Design review of a minibinder against a DMP19 domain protein

The target was a DNA mimic protein DMP19 C-terminal domain-containing protein from a BD1-7 clade bacterium. Its site combined nonpolar helical surface with acidic side chains and neighbouring loops.

Target sequence, possibly one domain of the protein: MDIGIALVQKCEAAREAGLTAAMVKETESDTTRLILASIFYADVKSGGFAKFVYNANGVYLPEMVDVLTAIGAENTNSHLDAVLNYCVSHHDDYVAFLEGDFTDSSFKEKLNALTESYEASEAHMEIEAADTLQKLLDHAK

Starting binder, 83 residues: MRLSEILDGYHRLKEVAYFGSDDERYSFLRRNPEARRRAEELFDEFASASFRFFRGDASLFERLEELAERADALIEELEERAR

The two are predicted to dock like this:
């Protein structure tokens, strides 16, 4: 199965099961790593960092940095770091973005620009961590 | 303090608190429940503040800086004990 298809399917299953902040905070298992990686892939693919940040809703942003570090996705982690620094330095705009209905804003436009930079890099999470992600997917079966 | 430094402290403390027994650097925690309890308690404070900050409480940034410094200090202490 193509790794991107598998990650999308895993994200759909996780959302149906209701991923919680307590679950992510209490354990950092291979299952949690796979779930967060799957969510990251699906959201960034469908709507960029803006979608990922919006859906995360402040719940698992530091934890996603943990996951990218653990699976060796260094380029992806560098791009996510830029996103999180922007959220911190523009915290009022970030909060307004979370409270909105995903409508256009200068904050969202910046996140879209950061997504374009990530896409142009071509060293995406599912490429640079492919072997590790495949092991996680195989273990979860 | 920069966010990357704060998050480095967050990640390192999380590893010590919840996964240290699986890491050769911190394997002594399997036999030292008091040291593990200290790491877990500090991480719970750090995680709570991080959650509230990213949920919209901007005033917690200075608290996160303080927690990152405390995390660095605790990890250094535990590493000294592991040598």
């Amino acid at each position: 199965m193509d790794i991107g298809i598998a990650l999308v399917q895993k994200c759909e299953a996780a959302r149906e099961a209701g991923l919680t902040a307590a679950m992510v905070k209490e354990t950092e298992s291979d299952t949690t790593r796979l779930i967060l990686a799957s969510i990251f892939y699906a959201d960034v693919k469908s709507g960029g960092f803006a979608k990922f940040v919006y859906n995360a809703n402040g719940v698992y942003l530091p934890e996603m940095v943990d996951v990218l570090t653990a699976i060796g996705a260094e380029n992806t982690n560098s791009h996510l770091d830029a996103v999180l620094n922007y959220c911190v330095s523009h915290h009022d705009d970030y909060v307004a973005f979370l409270e909105g209905d995903f409508t256009d804003s200068s904050f969202k436009e910046k996140l879209n620009a950061l997504t374009e930079s990530y896409e142009a890099s071509e060293a995406h999470m599912e490429i640079e961590a492919a072997d590790t992600l495949q092991k996680l997917l195989d273990h979860a079966k | 303090m920069r966010l990357s430094e704060i998050l480095d402290g967050y990640h390192r403390l999380k590893e010590v608190a919840y996964f240290g027994s699986d890491d050769e650097r911190y394997s002594f925690l399997r036999r030292n429940p008091e040291a593990r309890r200290r790491a877990e308690e500090l991480f719970d404070e750090f995680a709570s503040a991080s959650f509230r900050f990213f949920r919209g409480d901007a005033s917690l940034f200075e608290r996160l800086e303080e927690l990152a410094e405390r995390a660095d200090a605790l990890i250094e202490e535990l590493e000294e004990r592991a040598r």

Everything said here about structures and binding came from computational prediction, with nothing measured. Each mutant was made from the best design so far, called the template, and compared with it.

Changing histidine 11 to leucine, in the binder's first helix, reduced predicted affinity. Histidine had hydrogen-bonded to target Asp66, whereas leucine only lay against Val65 and Asp66. A purely nonpolar side chain probably suited this acidic edge less well, and the template was kept.

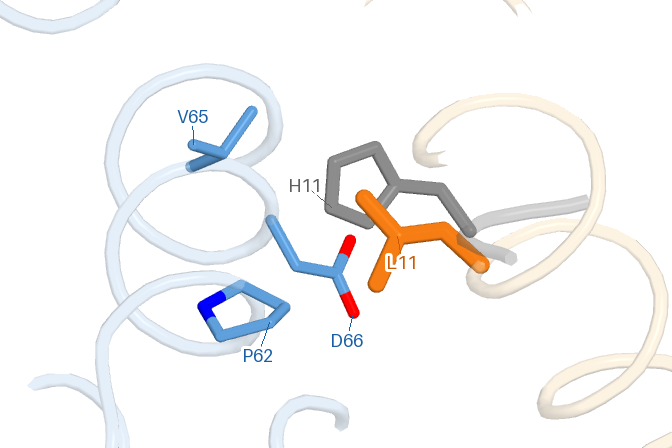
Binder histidine 11 (gray) to leucine (orange), with target Pro62, Val65 and Asp66 in blue. Here and below, any dashes link polar atoms that lie close in one sampled model; the text counts only contacts that most of the models share.

When lysine 14 to glutamine was introduced into the same helix, modelled binding weakened greatly. Lysine had touched target Glu28 and formed a salt bridge with Asp66, while the mutant could not be placed reliably and was dropped. The acidic surroundings seemed to call for a positive charge.

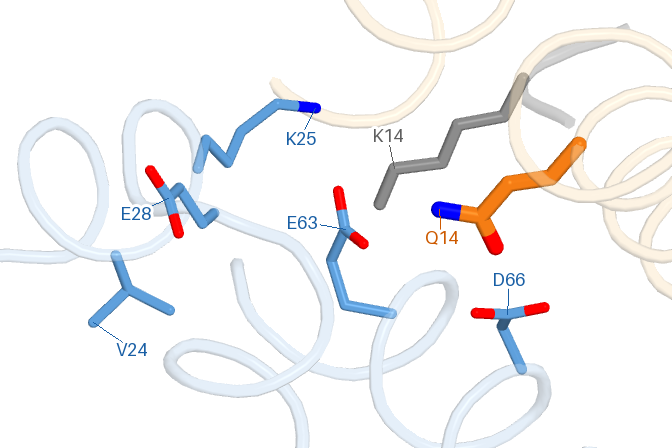
Binder lysine 14 to glutamine, with target Val24, Lys25, Glu28, Glu63 and Asp66.

Predicted affinity increased following phenylalanine 19 to tyrosine, also in the first helix. Both rings rested against target Glu28, and binder His11 lost its hydrogen bond to Asp66, so the contacts did not explain the gain. The hydroxyl may have suited this polar loop. This mutant became the template.

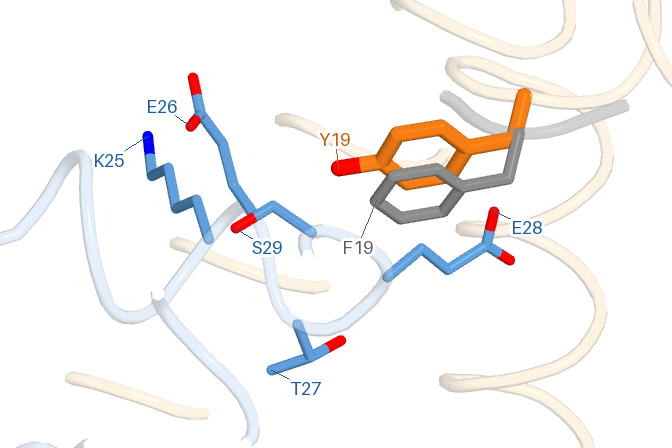
Binder phenylalanine 19 to tyrosine, with target Lys25, Glu26, Thr27, Glu28 and Ser29.

The serine 50 to asparagine mutation, in the third helix, sharply reduced predicted affinity and was discarded. Serine had only grazed target Pro62, yet the mutant had no dependable binding position. So faint a contact did not account for the loss.

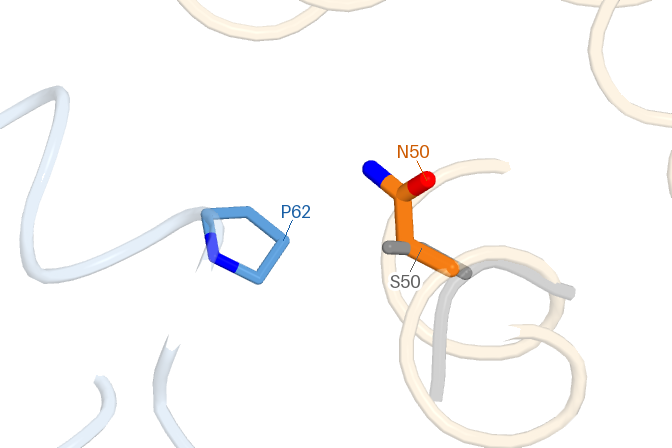
Binder serine 50 to asparagine, with target Pro62.

With histidine 11 to asparagine introduced, computed binding weakened, and the template stood. Asparagine kept histidine's hydrogen bond to the backbone of target Pro62 and its contact with Asp66, but no longer nestled against the proline. Binder Phe54 also lost target Val88, suggesting looser packing overall.

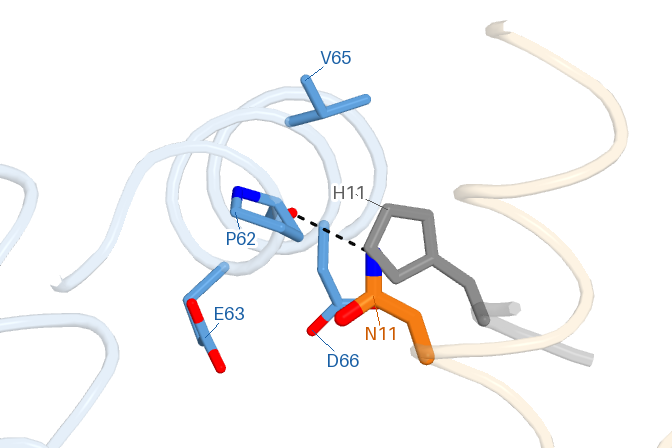
Binder histidine 11 to asparagine, with target Pro62, Glu63, Val65 and Asp66.

Following leucine 3 to isoleucine, histidine 11 to asparagine, lysine 14 to arginine and serine 50 to asparagine together, predicted affinity increased. In the template, Lys14 had hydrogen-bonded to target Thr27 and the Lys25 backbone; arginine kept the Thr27 bond and formed salt bridges with Glu63 and Asp66. Ile3 retained leucine's contacts with target Leu84, Asn85 and Val88, adding a backbone hydrogen bond to Asn85. Asn11 touched only target Asp66, Asn50 skimmed Pro62, and binder Phe54 lost Val88. All four mutations were carried forward. Both asparagines had been unfavorable alone, so arginine or isoleucine may have compensated, though neither was isolated.

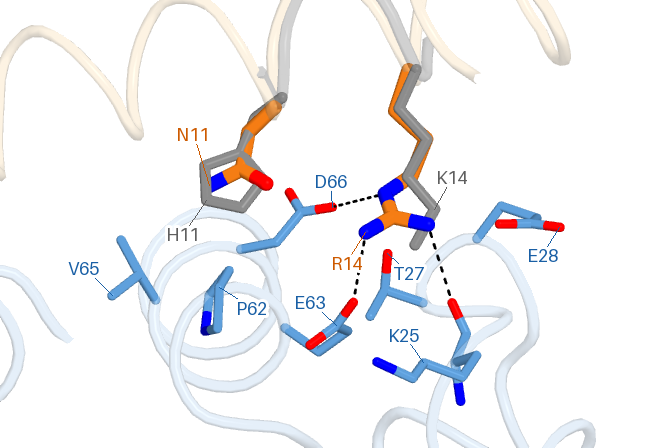
Binder lysine 14 to arginine and histidine 11 to asparagine, with target residues including Thr27, Pro62, Glu63 and Asp66.

Combining arginine 2 to tyrosine, isoleucine 3 to leucine, serine 4 to aspartate and arginine 14 to lysine greatly reduced predicted affinity. No reliable complex emerged, and the set was dropped. Ser4 had hydrogen-bonded to target Asp81, which aspartate might repel, and the reversions may have removed whatever made Asn50 tolerable. These effects could not be separated.

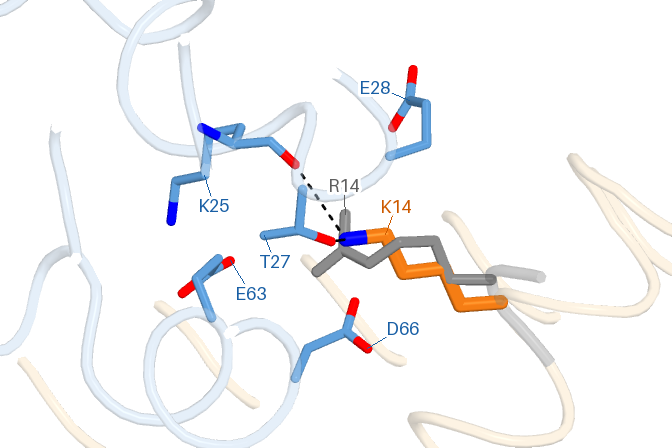
Binder arginine 14 to lysine, with target Lys25, Thr27, Glu28, Glu63 and Asp66.

When tyrosine 10 to alanine, asparagine 11 to serine, phenylalanine 51 to leucine and alanine 58 to leucine were introduced, modelled binding weakened greatly. The mutant's placement was uncertain, and it was set aside. Tyr10 had covered target Pro62 and hydrogen-bonded to Glu63, so its removal was one plausible cause; crowding of target His91 by Leu58 was another.

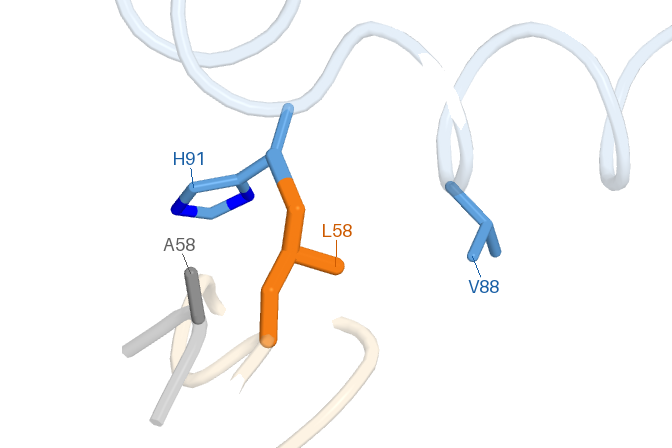
Binder alanine 58 to leucine, with target Val88 and His91.

Following alanine 58 to glycine, in the fourth helix, predicted affinity was about the same. Contact with target His91 became marginal without the methyl group, which therefore seemed to contribute little. The template kept alanine.

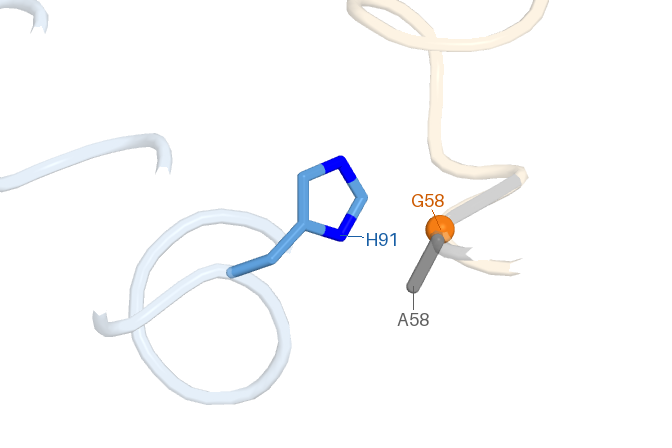
Binder alanine 58 to glycine, with target His91.

The glycine 56 to lysine mutation, in the loop before that helix, greatly reduced predicted affinity and was not kept. Glycine had only brushed target His91 and Val95, and the mutant could not be docked with confidence. The loop may have needed glycine's backbone freedom or lacked room for a long side chain.

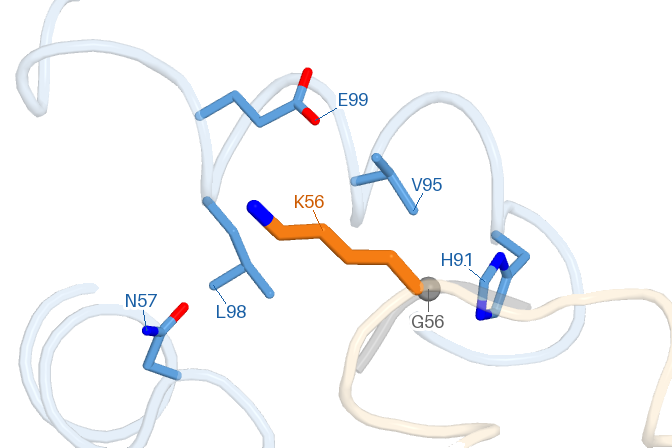
Binder glycine 56 to lysine, with target Asn57, His91, Val95, Leu98 and Glu99.

When leucine 7 to phenylalanine was introduced into the first helix, modelled binding improved greatly. Leucine had reached target Pro62 and Val65; the ring also reached Leu61 and Leu84, probably filling this hydrophobic patch more completely. Binder Tyr10, Asn11 and Phe51 gained packing against target Glu63, Pro62 and Gly58, respectively, although Phe54 lost Pro62 and Arg55 lost its hold on Gly58 and the Asn57 backbone. This mutant became the template.

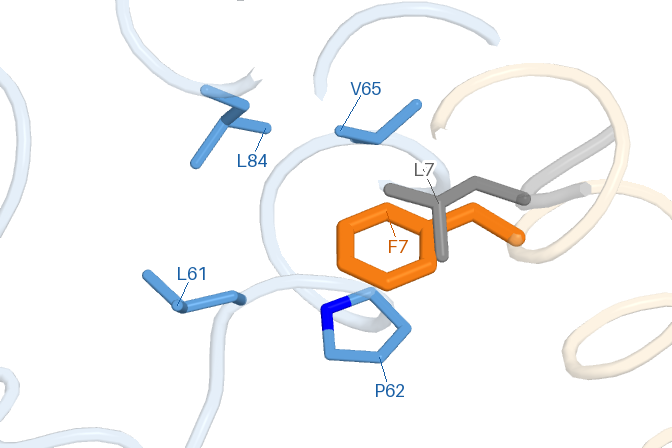
Binder leucine 7 to phenylalanine, with target Leu61, Pro62, Val65 and Leu84.

After arginine 2 to serine and phenylalanine 7 to isoleucine, predicted affinity decreased. Serine gave up a salt bridge to target Asp81, and isoleucine fell short of Leu61 and Leu84. Either loss could have outweighed the new hydrogen bonds from binder Ser4 to target Asp81 and Asn85. The template was unchanged.

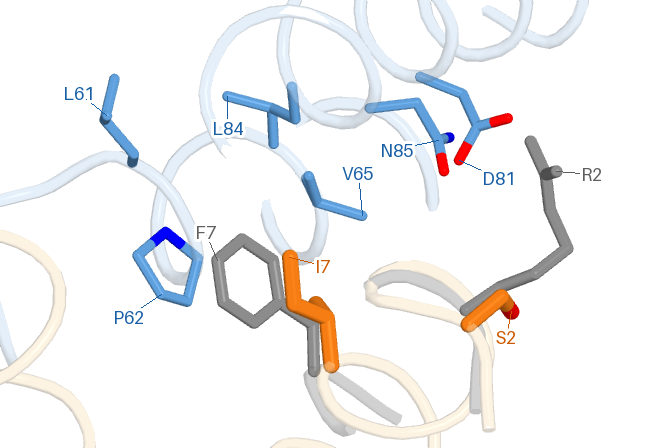
Binder phenylalanine 7 to isoleucine and arginine 2 to serine, with target Leu61, Pro62, Val65, Asp81, Leu84 and Asn85.

Together, isoleucine 3 to valine, tyrosine 18 to alanine, phenylalanine 53 to arginine and phenylalanine 61 to tyrosine sharply reduced predicted affinity. The mutant gave no trustworthy complex and was dropped. Binder Ile3, Phe53 and Phe61 had all touched target Val88, so smaller or more polar replacements may have disrupted a shared hydrophobic cluster.

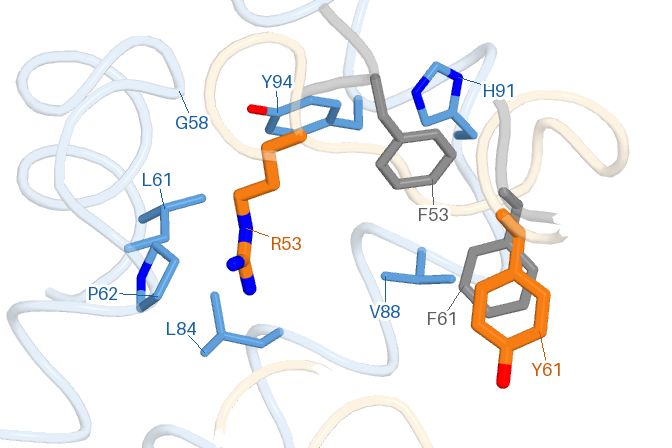
Binder phenylalanine 53 to arginine and phenylalanine 61 to tyrosine, overlaid on the template's pose, with target residues including Val88, His91 and Tyr94.

With serine 4 to threonine, asparagine 11 to valine, arginine 14 to glutamate and phenylalanine 53 to tryptophan introduced, computed binding weakened greatly. The binder's position became uncertain, and none was retained. Glutamate would be expected to repel target Glu63 and Asp66, arginine's former partners, though valine's nonpolar side chain or tryptophan's bulk could also have contributed.

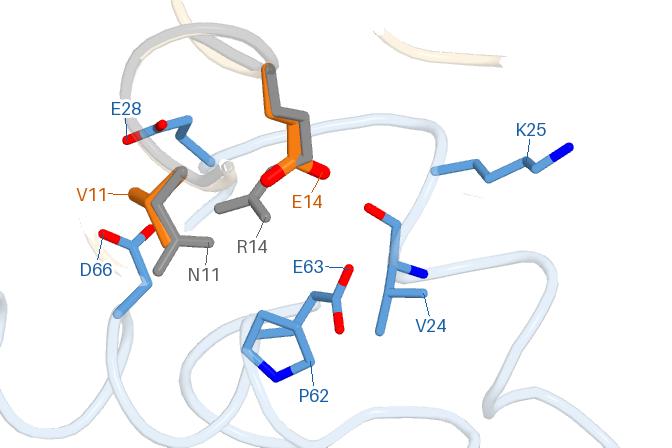
Binder arginine 14 to glutamate and asparagine 11 to valine, overlaid on the template's pose, with target residues including Pro62, Glu63 and Asp66.

Following serine 4 to glycine and glutamate 15 to histidine, both in the first helix, predicted affinity increased. Glutamate had sat near the like-charged target Glu28, whereas histidine lay against it and formed a hydrogen bond. Position 4 stayed at the fringe of target Asp81, binder Ile3 regained its backbone hydrogen bond to Asn85, and Tyr18 met target Lys25. Relief of repulsion was a plausible but unisolated cause. Both mutations entered the template.

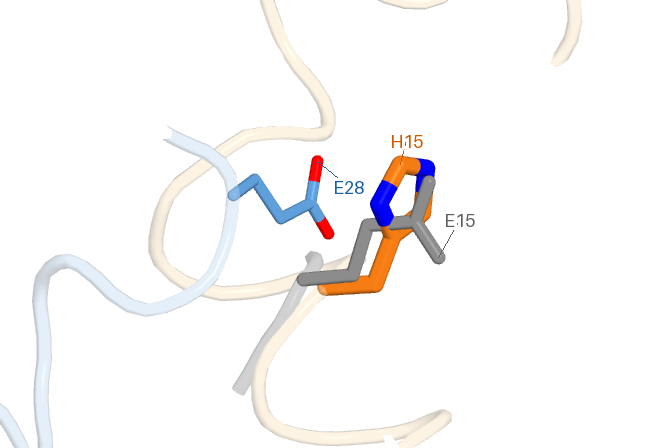
Binder glutamate 15 to histidine, with target Glu28.

The asparagine 50 to phenylalanine mutation reduced predicted affinity and was discarded. Asparagine had lightly touched target Pro62, but the ring found no stable partner. Binder Tyr18, Tyr19 and Phe51 lost target Lys25, Glu26 and Val59, respectively, while Arg14 gained packing against Glu63, suggesting that the added bulk shifted the interface.

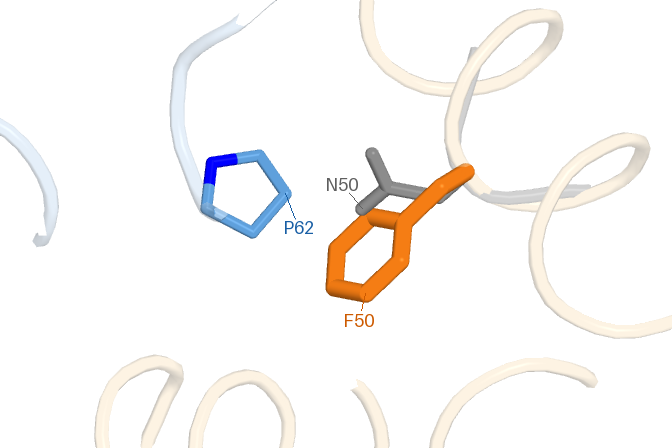
Binder asparagine 50 to phenylalanine, with target Pro62.

The best design carried Ile3, Gly4, Phe7, Asn11, Arg14, His15, Tyr19 and Asn50. Its interface was modelled with confidence, and its predicted binding was far better than the starting binder's.

Final sequence: MRIGEIFDGYNRLRHVAYYGSDDERYSFLRRNPEARRRAEELFDEFASANFRFFRGDASLFERLEELAERADALIEELEERAR

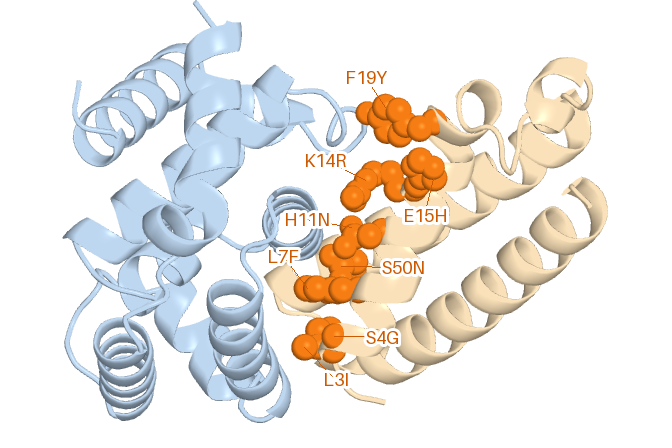
The final complex, with the target pale blue, the binder pale orange and side chains that differ from the start as orange spheres.

The predictions favored a hydrophobic centre with a polar rim. At the centre, they preferred phenylalanine at binder position 7, spanning target Leu61, Pro62, Val65 and Leu84. Nonpolar Ile3, Phe53, Phe54 and Phe61 surrounded target Val88, and Tyr10 met Pro62 and Glu63, although none of these was tested alone. At the rim, the favored design had a positive side chain, arginine, at 14 for target Glu63 and Asp66, and hydrogen-bonding rings at 15 and 19 for Glu28. Position 58 accepted alanine or glycine.

The predictions disfavored losing the charge at 14, placing leucine at 11 or lysine at 56, and combinations that removed Tyr10 or made the hydrophobic cluster more polar. Enlarging position 50 was risky despite its faint contact, and the asparagines at 11 and 50 were accommodated only alongside Ile3 and Arg14.